Q: The target is a bacterial DUF488 domain-containing protein: MLVRIKRIYDEPEAEDGERILVDRLWPRGCRKEKAKLDAWMKDVAPSAELRRWFDHKPERWAKFKERYQAELKDNPALDGLRERAATKTVTLLYGSSNRNLNQAVVLAEFLADRC

The starting binder is a nanobody: EVQLVESGGGLVQPGGSLRLSCAASGRIPTIGPMAWYRQAPGKGRELVAGISSSGSTKYADSVKGRFTISRDNAKNTLYLQMNSLRPEDTAVYYCVARATVFSPLNPNILELRTYWGQGTLVTVSS

The predicted pose of the binder on its target:
Amino acid sequence: MLVRIKRIYDEPEAEDGERILVDRLWPRGCRKEKAKLDAWMKDVAPSAELRRWFDHKPERWAKFKERYQAELKDNPALDGLRERAATKTVTLLYGSSNRNLNQAVVLAEFLADRC
Amino acid sequence: EVQLVESGGGLVQPGGSLRLSCAASGRIPTIGPMAWYRQAPGKGRELVAGISSSGSTKYADSVKGRFTISRDNAKNTLYLQMNSLRPEDTAVYYCVARATVFSPLNPNILELRTYWGQGTLVTVSS
Repeated sequence: MLVRIKRIYDEPEAEDGERILVDRLWPRGCRKEKAKLDAWMKDVAPSAELRRWFDHKPERWAKFKERYQAELKDNPALDGLRERAATKTVTLLYGSSNRNLNQAVVLAEFLADRC
Repeated sequence: EVQLVESGGGLVQPGGSLRLSCAASGRIPTIGPMAWYRQAPGKGRELVAGISSSGSTKYADSVKGRFTISRDNAKNTLYLQMNSLRPEDTAVYYCVARATVFSPLNPNILELRTYWGQGTLVTVSS
């Protein structure tokens, strides 16, 4: 399983495989034709409340991970994402300028938690 | 680059104990789940125990109650406490981790990758 994590504003690449947007809201200034998306899975994104509370503040990162993982645990939309990631390369796309502290990083870690 | 190094293997009598360690090093934004696998002579690799980044654990039926997996996230180190060892526990034990790492070709991209250690030999013999 290869999972890549990339800003939606970065250039699409053949190595991206399936390109899946995991923001709840469409990223500002991004046109659908240029995004080359295979899917927009907004239902796996953090709740609006959790996103606003986190606001990409580094001191909230550990608690954000915990709360987002709890949201994912009971989320049936995740099954489709797991199935895609099991058979092919998936690139999780996000809009945030913070490349390390965003929901796609947590989601990738959650997909790996089957060991 | 991420490297996993196991230690703590050796020769032990049946009923004895060993503690395995696995240190992860390198440029690692985050380490996700970690696990111990083992491979006995002439057999395939099998899962022994796994642990998530949040501490949830899973064990093979053959080791439940005898082995305990744990991790120290601050040191990026994985442990396996092996008690009541039996001759059938004889194997090379491998540390495995899945980690999100920067792509060597494009540092703006993170990739989830699987890493294996080189293994440490455990021999249980009278």

A: All structures and changes in binding here are computed predictions, unconfirmed by measurement.

Q: Numbering sequentially along each chain, what does the binder edit Thr30→Val do?

A: Thr30, in CDR1, rests against target Val105. The mutant scores below the starting design, which remains the current lead, and has no reliable bound structure. Valine is about the size of threonine but lacks its hydroxyl, so that polar group may matter here.

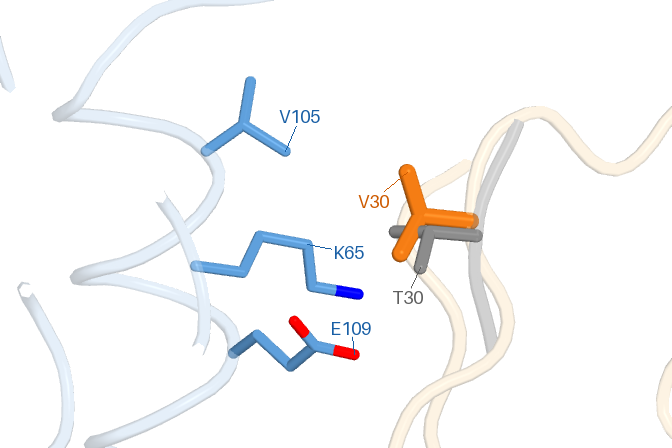
Thr30→Val near target Lys65, Val105 and Glu109, with the old side chain gray, the new one orange and target residues blue. Here and below, any dashes link polar atoms that lie close in one sampled model; some don't hold up in repeat predictions, and the text doesn't count them.

Q: What about Asn108→Trp, in CDR3?

A: Asn108 lies against target Arg99 and makes a backbone hydrogen bond to it. The edit is predicted to impair binding. The mutant's placement is uncertain, but a bulky indole might disturb the loop shape that supports this bond.

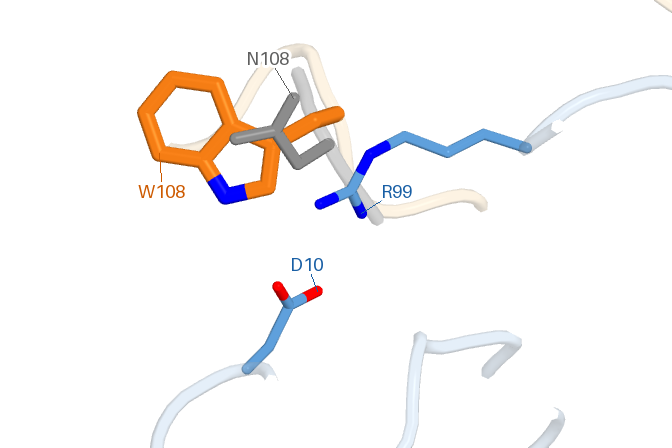
Asn108→Trp beside target Asp10 and Arg99.

Q: How does Glu111→Lys fare?

A: Glu111, in CDR3, forms a salt bridge with target Arg4. The mutant scores below the current lead and yields no dependable complex. The likely cause is charge reversal, which replaces an attraction with two positive groups facing each other.

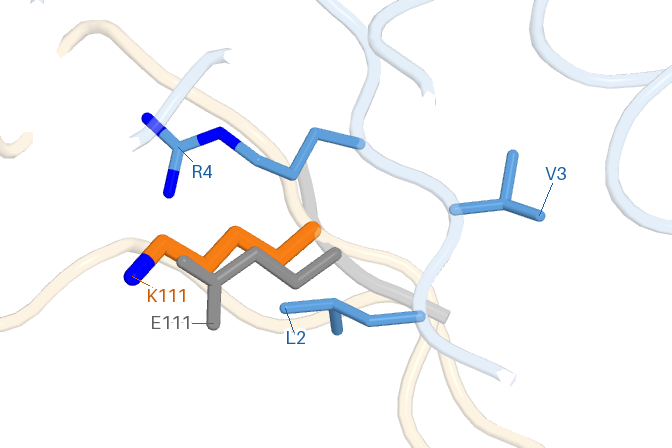
Glu111→Lys with target Leu2, Val3 and Arg4.

Q: And Arg98→Phe + Asn106→Ser?

A: Both are in CDR3, where Arg98 touches target Ala112 and Cys115, and Asn106 has no lasting partner on the target. Together the edits are predicted to impair binding. There are no trustworthy new contacts to explain why, and neither edit can be singled out.

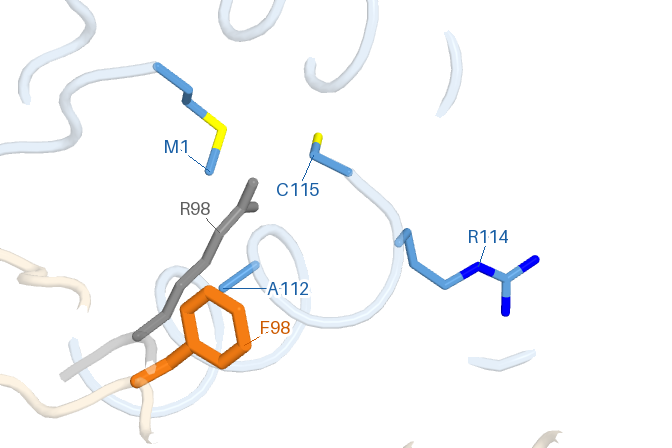
Arg98→Phe among target Met1, Ala112, Arg114 and Cys115.

Q: What happens with Leu112→Gly?

A: Leu112, in CDR3, pairs its backbone with that of target Val3 and nestles against target Val3 and Ala112. This mutant scores below the current lead, and its binding mode is unresolved. Glycine can still make backbone hydrogen bonds, so the cost probably comes from lost hydrophobic packing and a floppier chain.

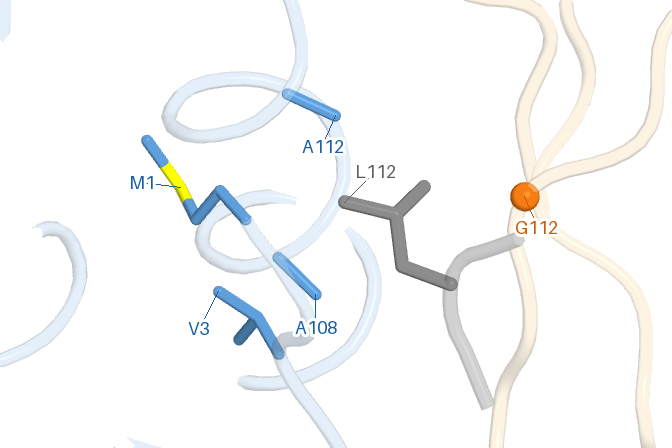
Leu112→Gly with target Met1, Val3, Ala108 and Ala112.

Q: What does Asn108→Asp do?

A: It replaces the asparagine that leans on target Arg99 and shares a backbone hydrogen bond with it. The edit is predicted to impair binding, with no clear docked arrangement. An acid beside arginine looks attractive, so the contacts do not explain this. Since tryptophan also loses ground, the site may prefer a compact, neutral amide.

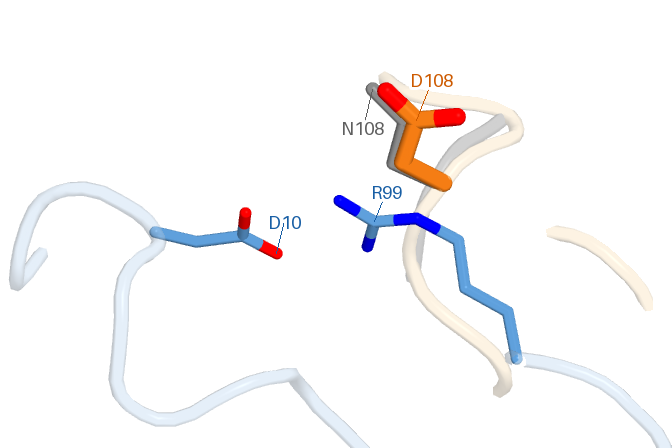
Asn108→Asp beside target Asp10 and Arg99.

Q: How about Ile31→Leu?

A: Ile31, in CDR1, only grazes target Glu109. The mutant scores about level with the current lead and is not kept. Leucine makes no persistent target contact, suggesting that this side chain adds little to the interface.

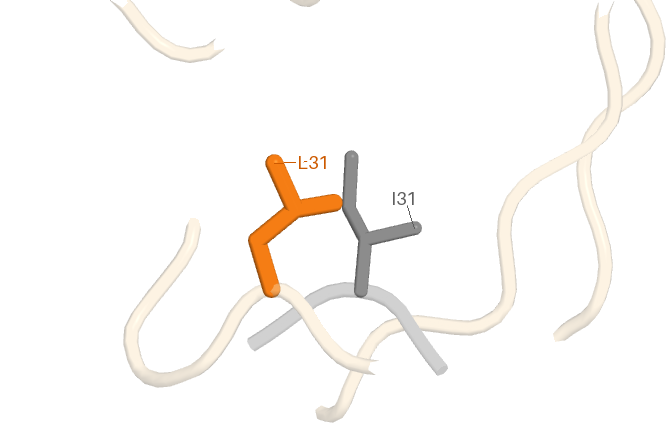
Ile31→Leu, with no target residue close enough to draw.

Q: What comes of Pro33→Ser + Asn108→Gly?

A: Pro33, in CDR1, sits against target Ala112, Asp113 and Cys115, while Asn108 engages target Arg99. The pair scores below the current lead and cannot be placed with confidence. Both edits give the backbone more freedom, which could loosen the loops, though their separate effects are unknown here.

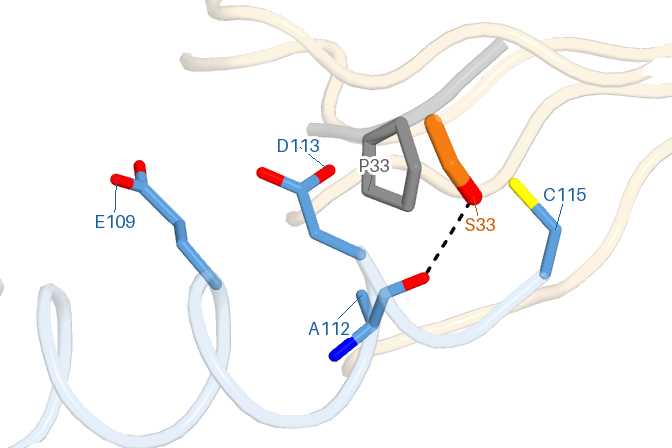
Pro33→Ser with target Glu109, Ala112, Asp113 and Cys115.

Q: And Thr30→Ser + Leu105→Arg?

A: Thr30 touches target Val105, and the binder's Leu105, in CDR3, has no stable target contact. This mutant scores far above the current lead and takes its place, so both edits carry forward. Ser30 hydrogen-bonds to target Glu109, perhaps because losing the methyl group lets the hydroxyl turn toward the carboxylate. Arg105 finds no steady partner in this model. Because the edits come together, the gain cannot be assigned to either one.

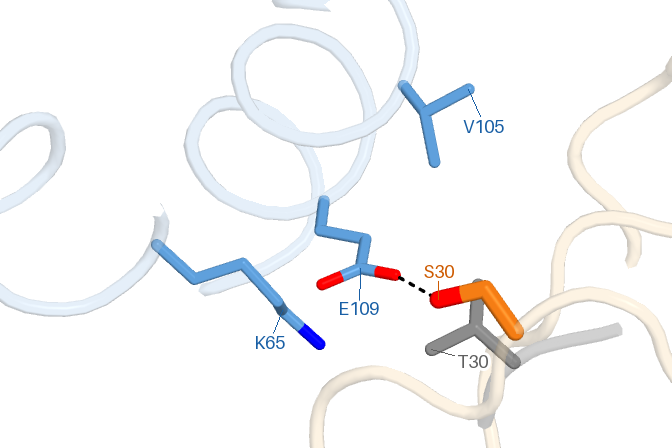
Thr30→Ser near target Lys65, Val105 and Glu109.

Q: On that background, what does Ser52→His + Leu110→Phe do?

A: Ser52, in CDR2, brushes target Asp113. Leu110, in CDR3, lies against target Ile5, and their backbones are hydrogen-bonded. The pair is predicted to impair binding severely, leaving no credible complex. Both new side chains are larger, so crowding at either site is plausible.

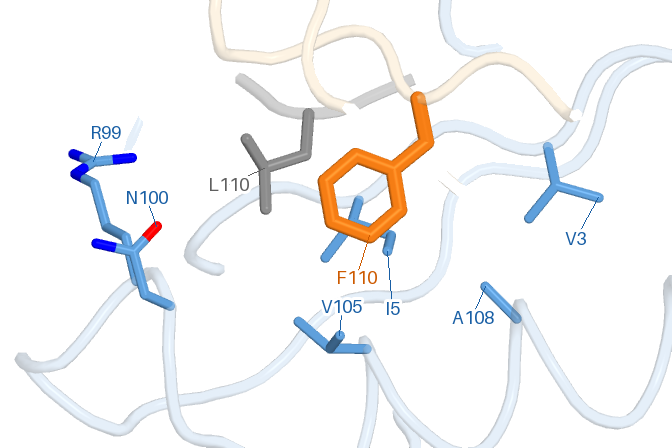
Leu110→Phe with target residues including Val3, Ile5, Arg99 and Val105.

Q: What about Gly32→Ser + Leu110→Val?

A: Gly32, in CDR1, makes glancing contact with target Glu109, and Leu110 pairs with target Ile5. The mutant scores far below the current lead, and its contacts cannot be read reliably. Serine may intrude where there was no side chain, or the shorter valine may cover target Ile5 poorly, or both.

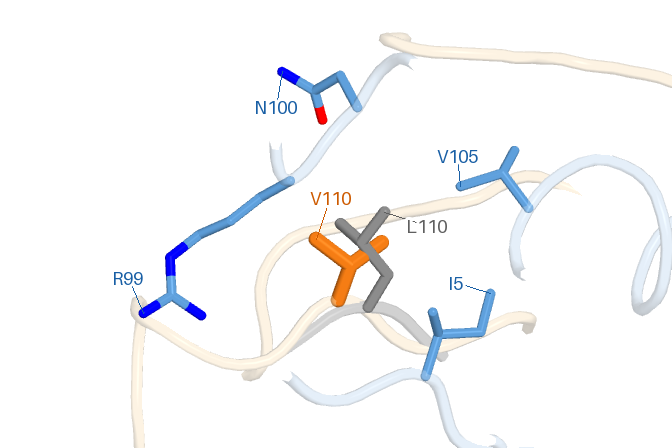
Leu110→Val with target Ile5, Arg99, Asn100 and Val105.

Q: How does Gly32→Lys do by itself?

A: Gly32 only just reaches target Glu109. The edit is predicted to impair binding greatly, despite offering that acid a positive charge. No convincing bound structure emerges. The position may need glycine's small size or unusual backbone angles, which would also fit the mutant containing Ser32.

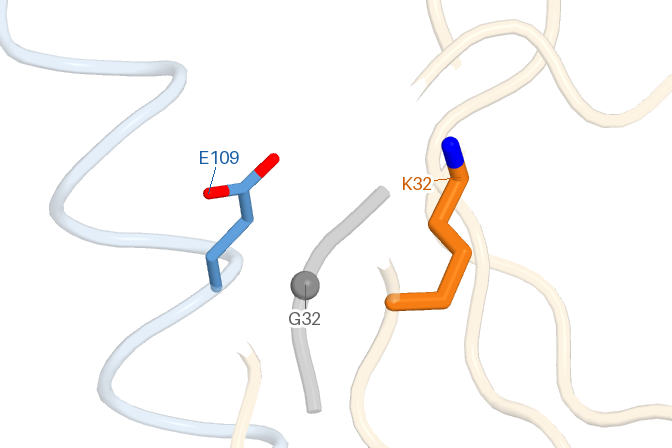
Gly32→Lys beside target Glu109.

Q: What does Ile31→Leu do in the current lead?

A: Here Ile31 lightly touches target Lys65 and Glu109. Predicted binding is essentially unchanged, and isoleucine stays. Leucine merely skims target Glu109, again suggesting a peripheral position where either isomer serves.

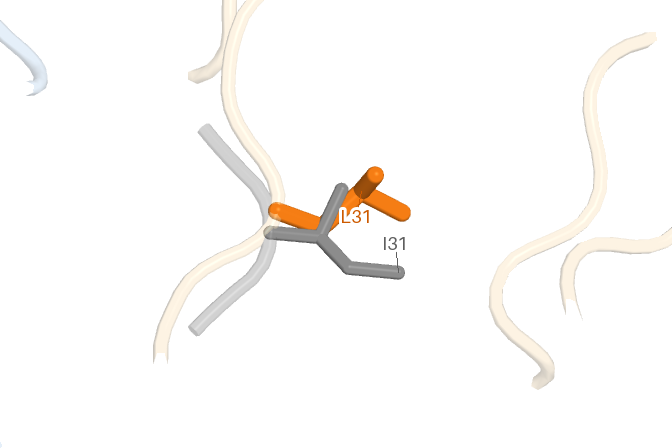
Ile31→Leu, with no target residue near enough to show.

Q: And Ile109→Tyr?

A: The binder's Ile109, in CDR3, lies across target Arg4 and Lys6. The mutant scores below the current lead. Tyrosine keeps that packing and adds hydrogen bonds to target Arg4 and Glu13, so the contacts do not account for the result. Possibly the beta-branched isoleucine better supports the extended backbone here, while exposed hydrogen bonds gain little over bonds to water.

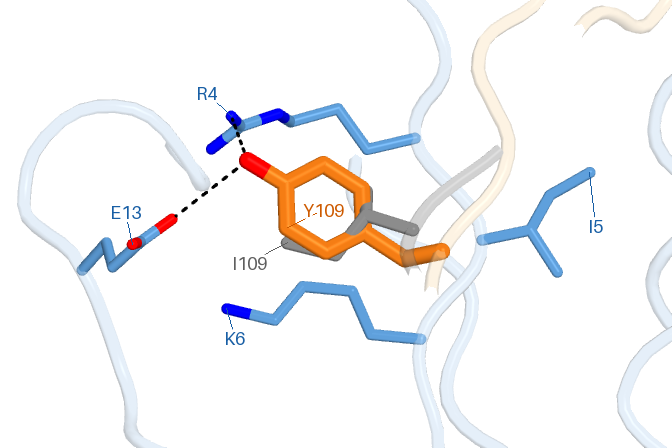
Ile109→Tyr with target Arg4, Ile5, Lys6 and Glu13.

Q: What happens with Ser30→Ala + Ser53→Lys?

A: Ser30 hydrogen-bonds to target Glu109, and Ser53, in CDR2, has faint contact with target Gln69 and Glu109. These edits are predicted to impair binding sharply, and the mutant's position on the target is uncertain. Alanine removes the bonding hydroxyl, while lysine may crowd the site or repel target Lys65. Either could be responsible.

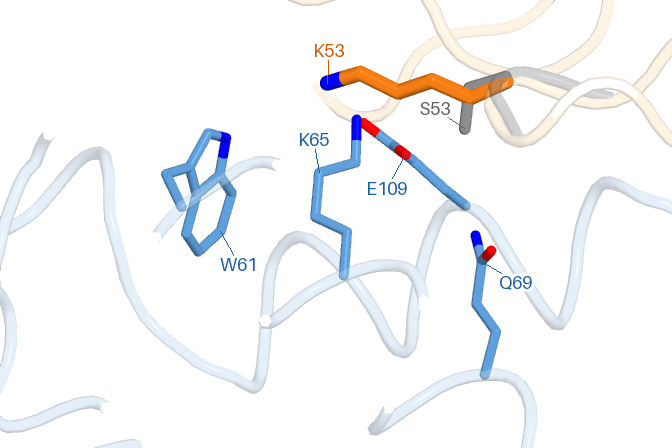
Ser53→Lys, with the mutant laid onto the earlier design's pose, near target Trp61, Lys65, Gln69 and Glu109.

Q: How about Thr100→Leu?

A: Thr100, in CDR3, scarcely reaches target Ile5 and Val105. The edit is predicted to improve binding, and this mutant becomes the current lead. Leu100 settles against target Ile5, Val105 and Ala108. These form a nonpolar patch where a strand meets a helix, which the longer, hydrophobic leucine probably fills better than threonine.

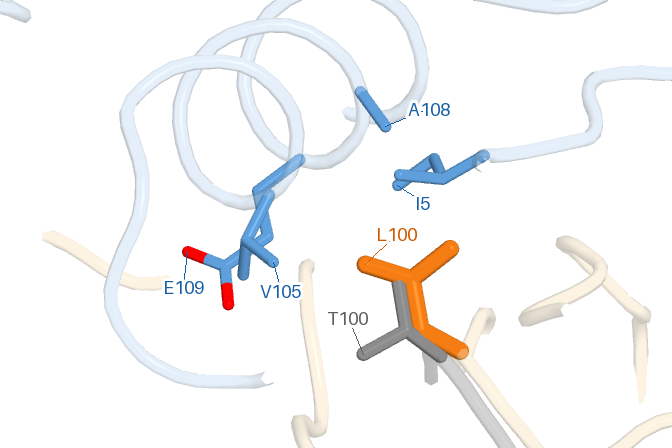
Thr100→Leu with target Ile5, Val105, Ala108 and Glu109.

Q: What does Pro33→Ser do alone?

A: In the current lead, Pro33 rests on target Ala112 and Asp113. The mutant scores below it, so proline stays. Ser33 gains a backbone-to-backbone hydrogen bond with target Ala112, but binder Ser53 loses a hydrogen bond to target Gln69. Proline's rigid ring may hold the nanobody in a position that also suits the neighboring CDR2.

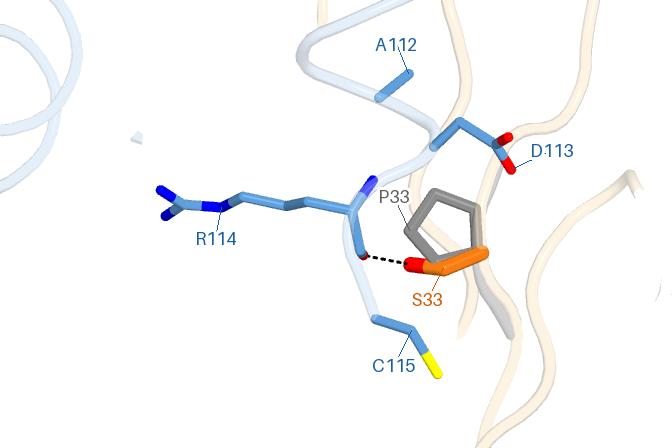
Pro33→Ser, with the old binder laid onto the new pose, near target Ala112, Asp113, Arg114 and Cys115.

Q: And Arg98→Trp?

A: Arg98 lies against target Ala112. The mutant scores above the current lead and replaces it. Trp98 keeps that contact, and new packing appears elsewhere: binder Pro33 and Leu100 both meet target Glu109, and binder Ser54 meets target Glu66. The broad indole may seat the nanobody more snugly against the target's helices. This need not hold for every aromatic ring, since phenylalanine loses ground when paired with Asn106→Ser in the starting design.

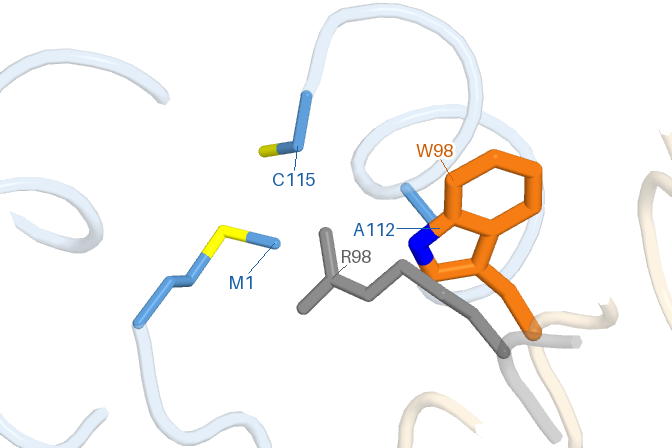
Arg98→Trp with target Met1, Ala112 and Cys115.

Q: Which design comes out best overall?

A: The one carrying Thr30→Ser + Arg98→Trp + Thr100→Leu + Leu105→Arg, which scores far above the start in predicted binding.

Its sequence is: EVQLVESGGGLVQPGGSLRLSCAASGRIPSIGPMAWYRQAPGKGRELVAGISSSGSTKYADSVKGRFTISRDNAKNTLYLQMNSLRPEDTAVYYCVAWALVFSPRNPNILELRTYWGQGTLVTVSS

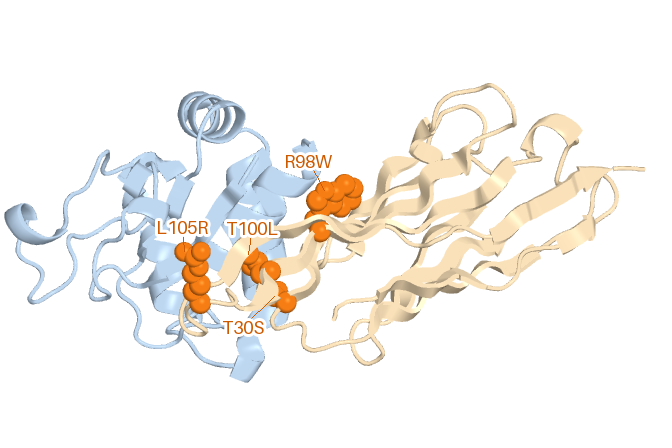
The whole final complex, with the target pale blue, the binder pale orange and side chains that differ from the start as orange spheres.

Q: So what does this target want from a binder?

A: The predictions favor a CDR3 that runs along the target's first strand, with binder Leu110 and Leu112 bonding backbone to backbone with target Ile5 and Val3. Around that pairing, they favor asparagine at binder position 108 against target Arg99, isoleucine at 109 across target Arg4 and Lys6, and an acid at 111 for the salt bridge to target Arg4.

On the adjoining helix, they favor substantial nonpolar side chains: binder Leu100 in the patch formed by target Ile5, Val105 and Ala108, and binder Trp98 on target Ala112. CDR1 does best with compact residues, namely a small hydroxyl at 30 for target Glu109, glycine at 32 and proline at 33. In the final model, binder Ser54 also hydrogen-bonds to target Gln69, and binder Arg105 forms a salt bridge with target Glu15, although no mutant isolates the value of either.

The predictions argue against reversing the charge at binder position 111, stripping the side chain from 112, or replacing Gly32, Pro33 or Asn108. Bulkier residues at binder positions 52 and 53 and substitutes for Leu110 also look unfavorable, though that evidence comes only from paired edits. Extra hydrogen bonds do not ensure a gain, as binder Tyr109 and Ser33 show. What the predictions favor is keeping the strand pairing and loop shapes while filling the nonpolar surface beside them.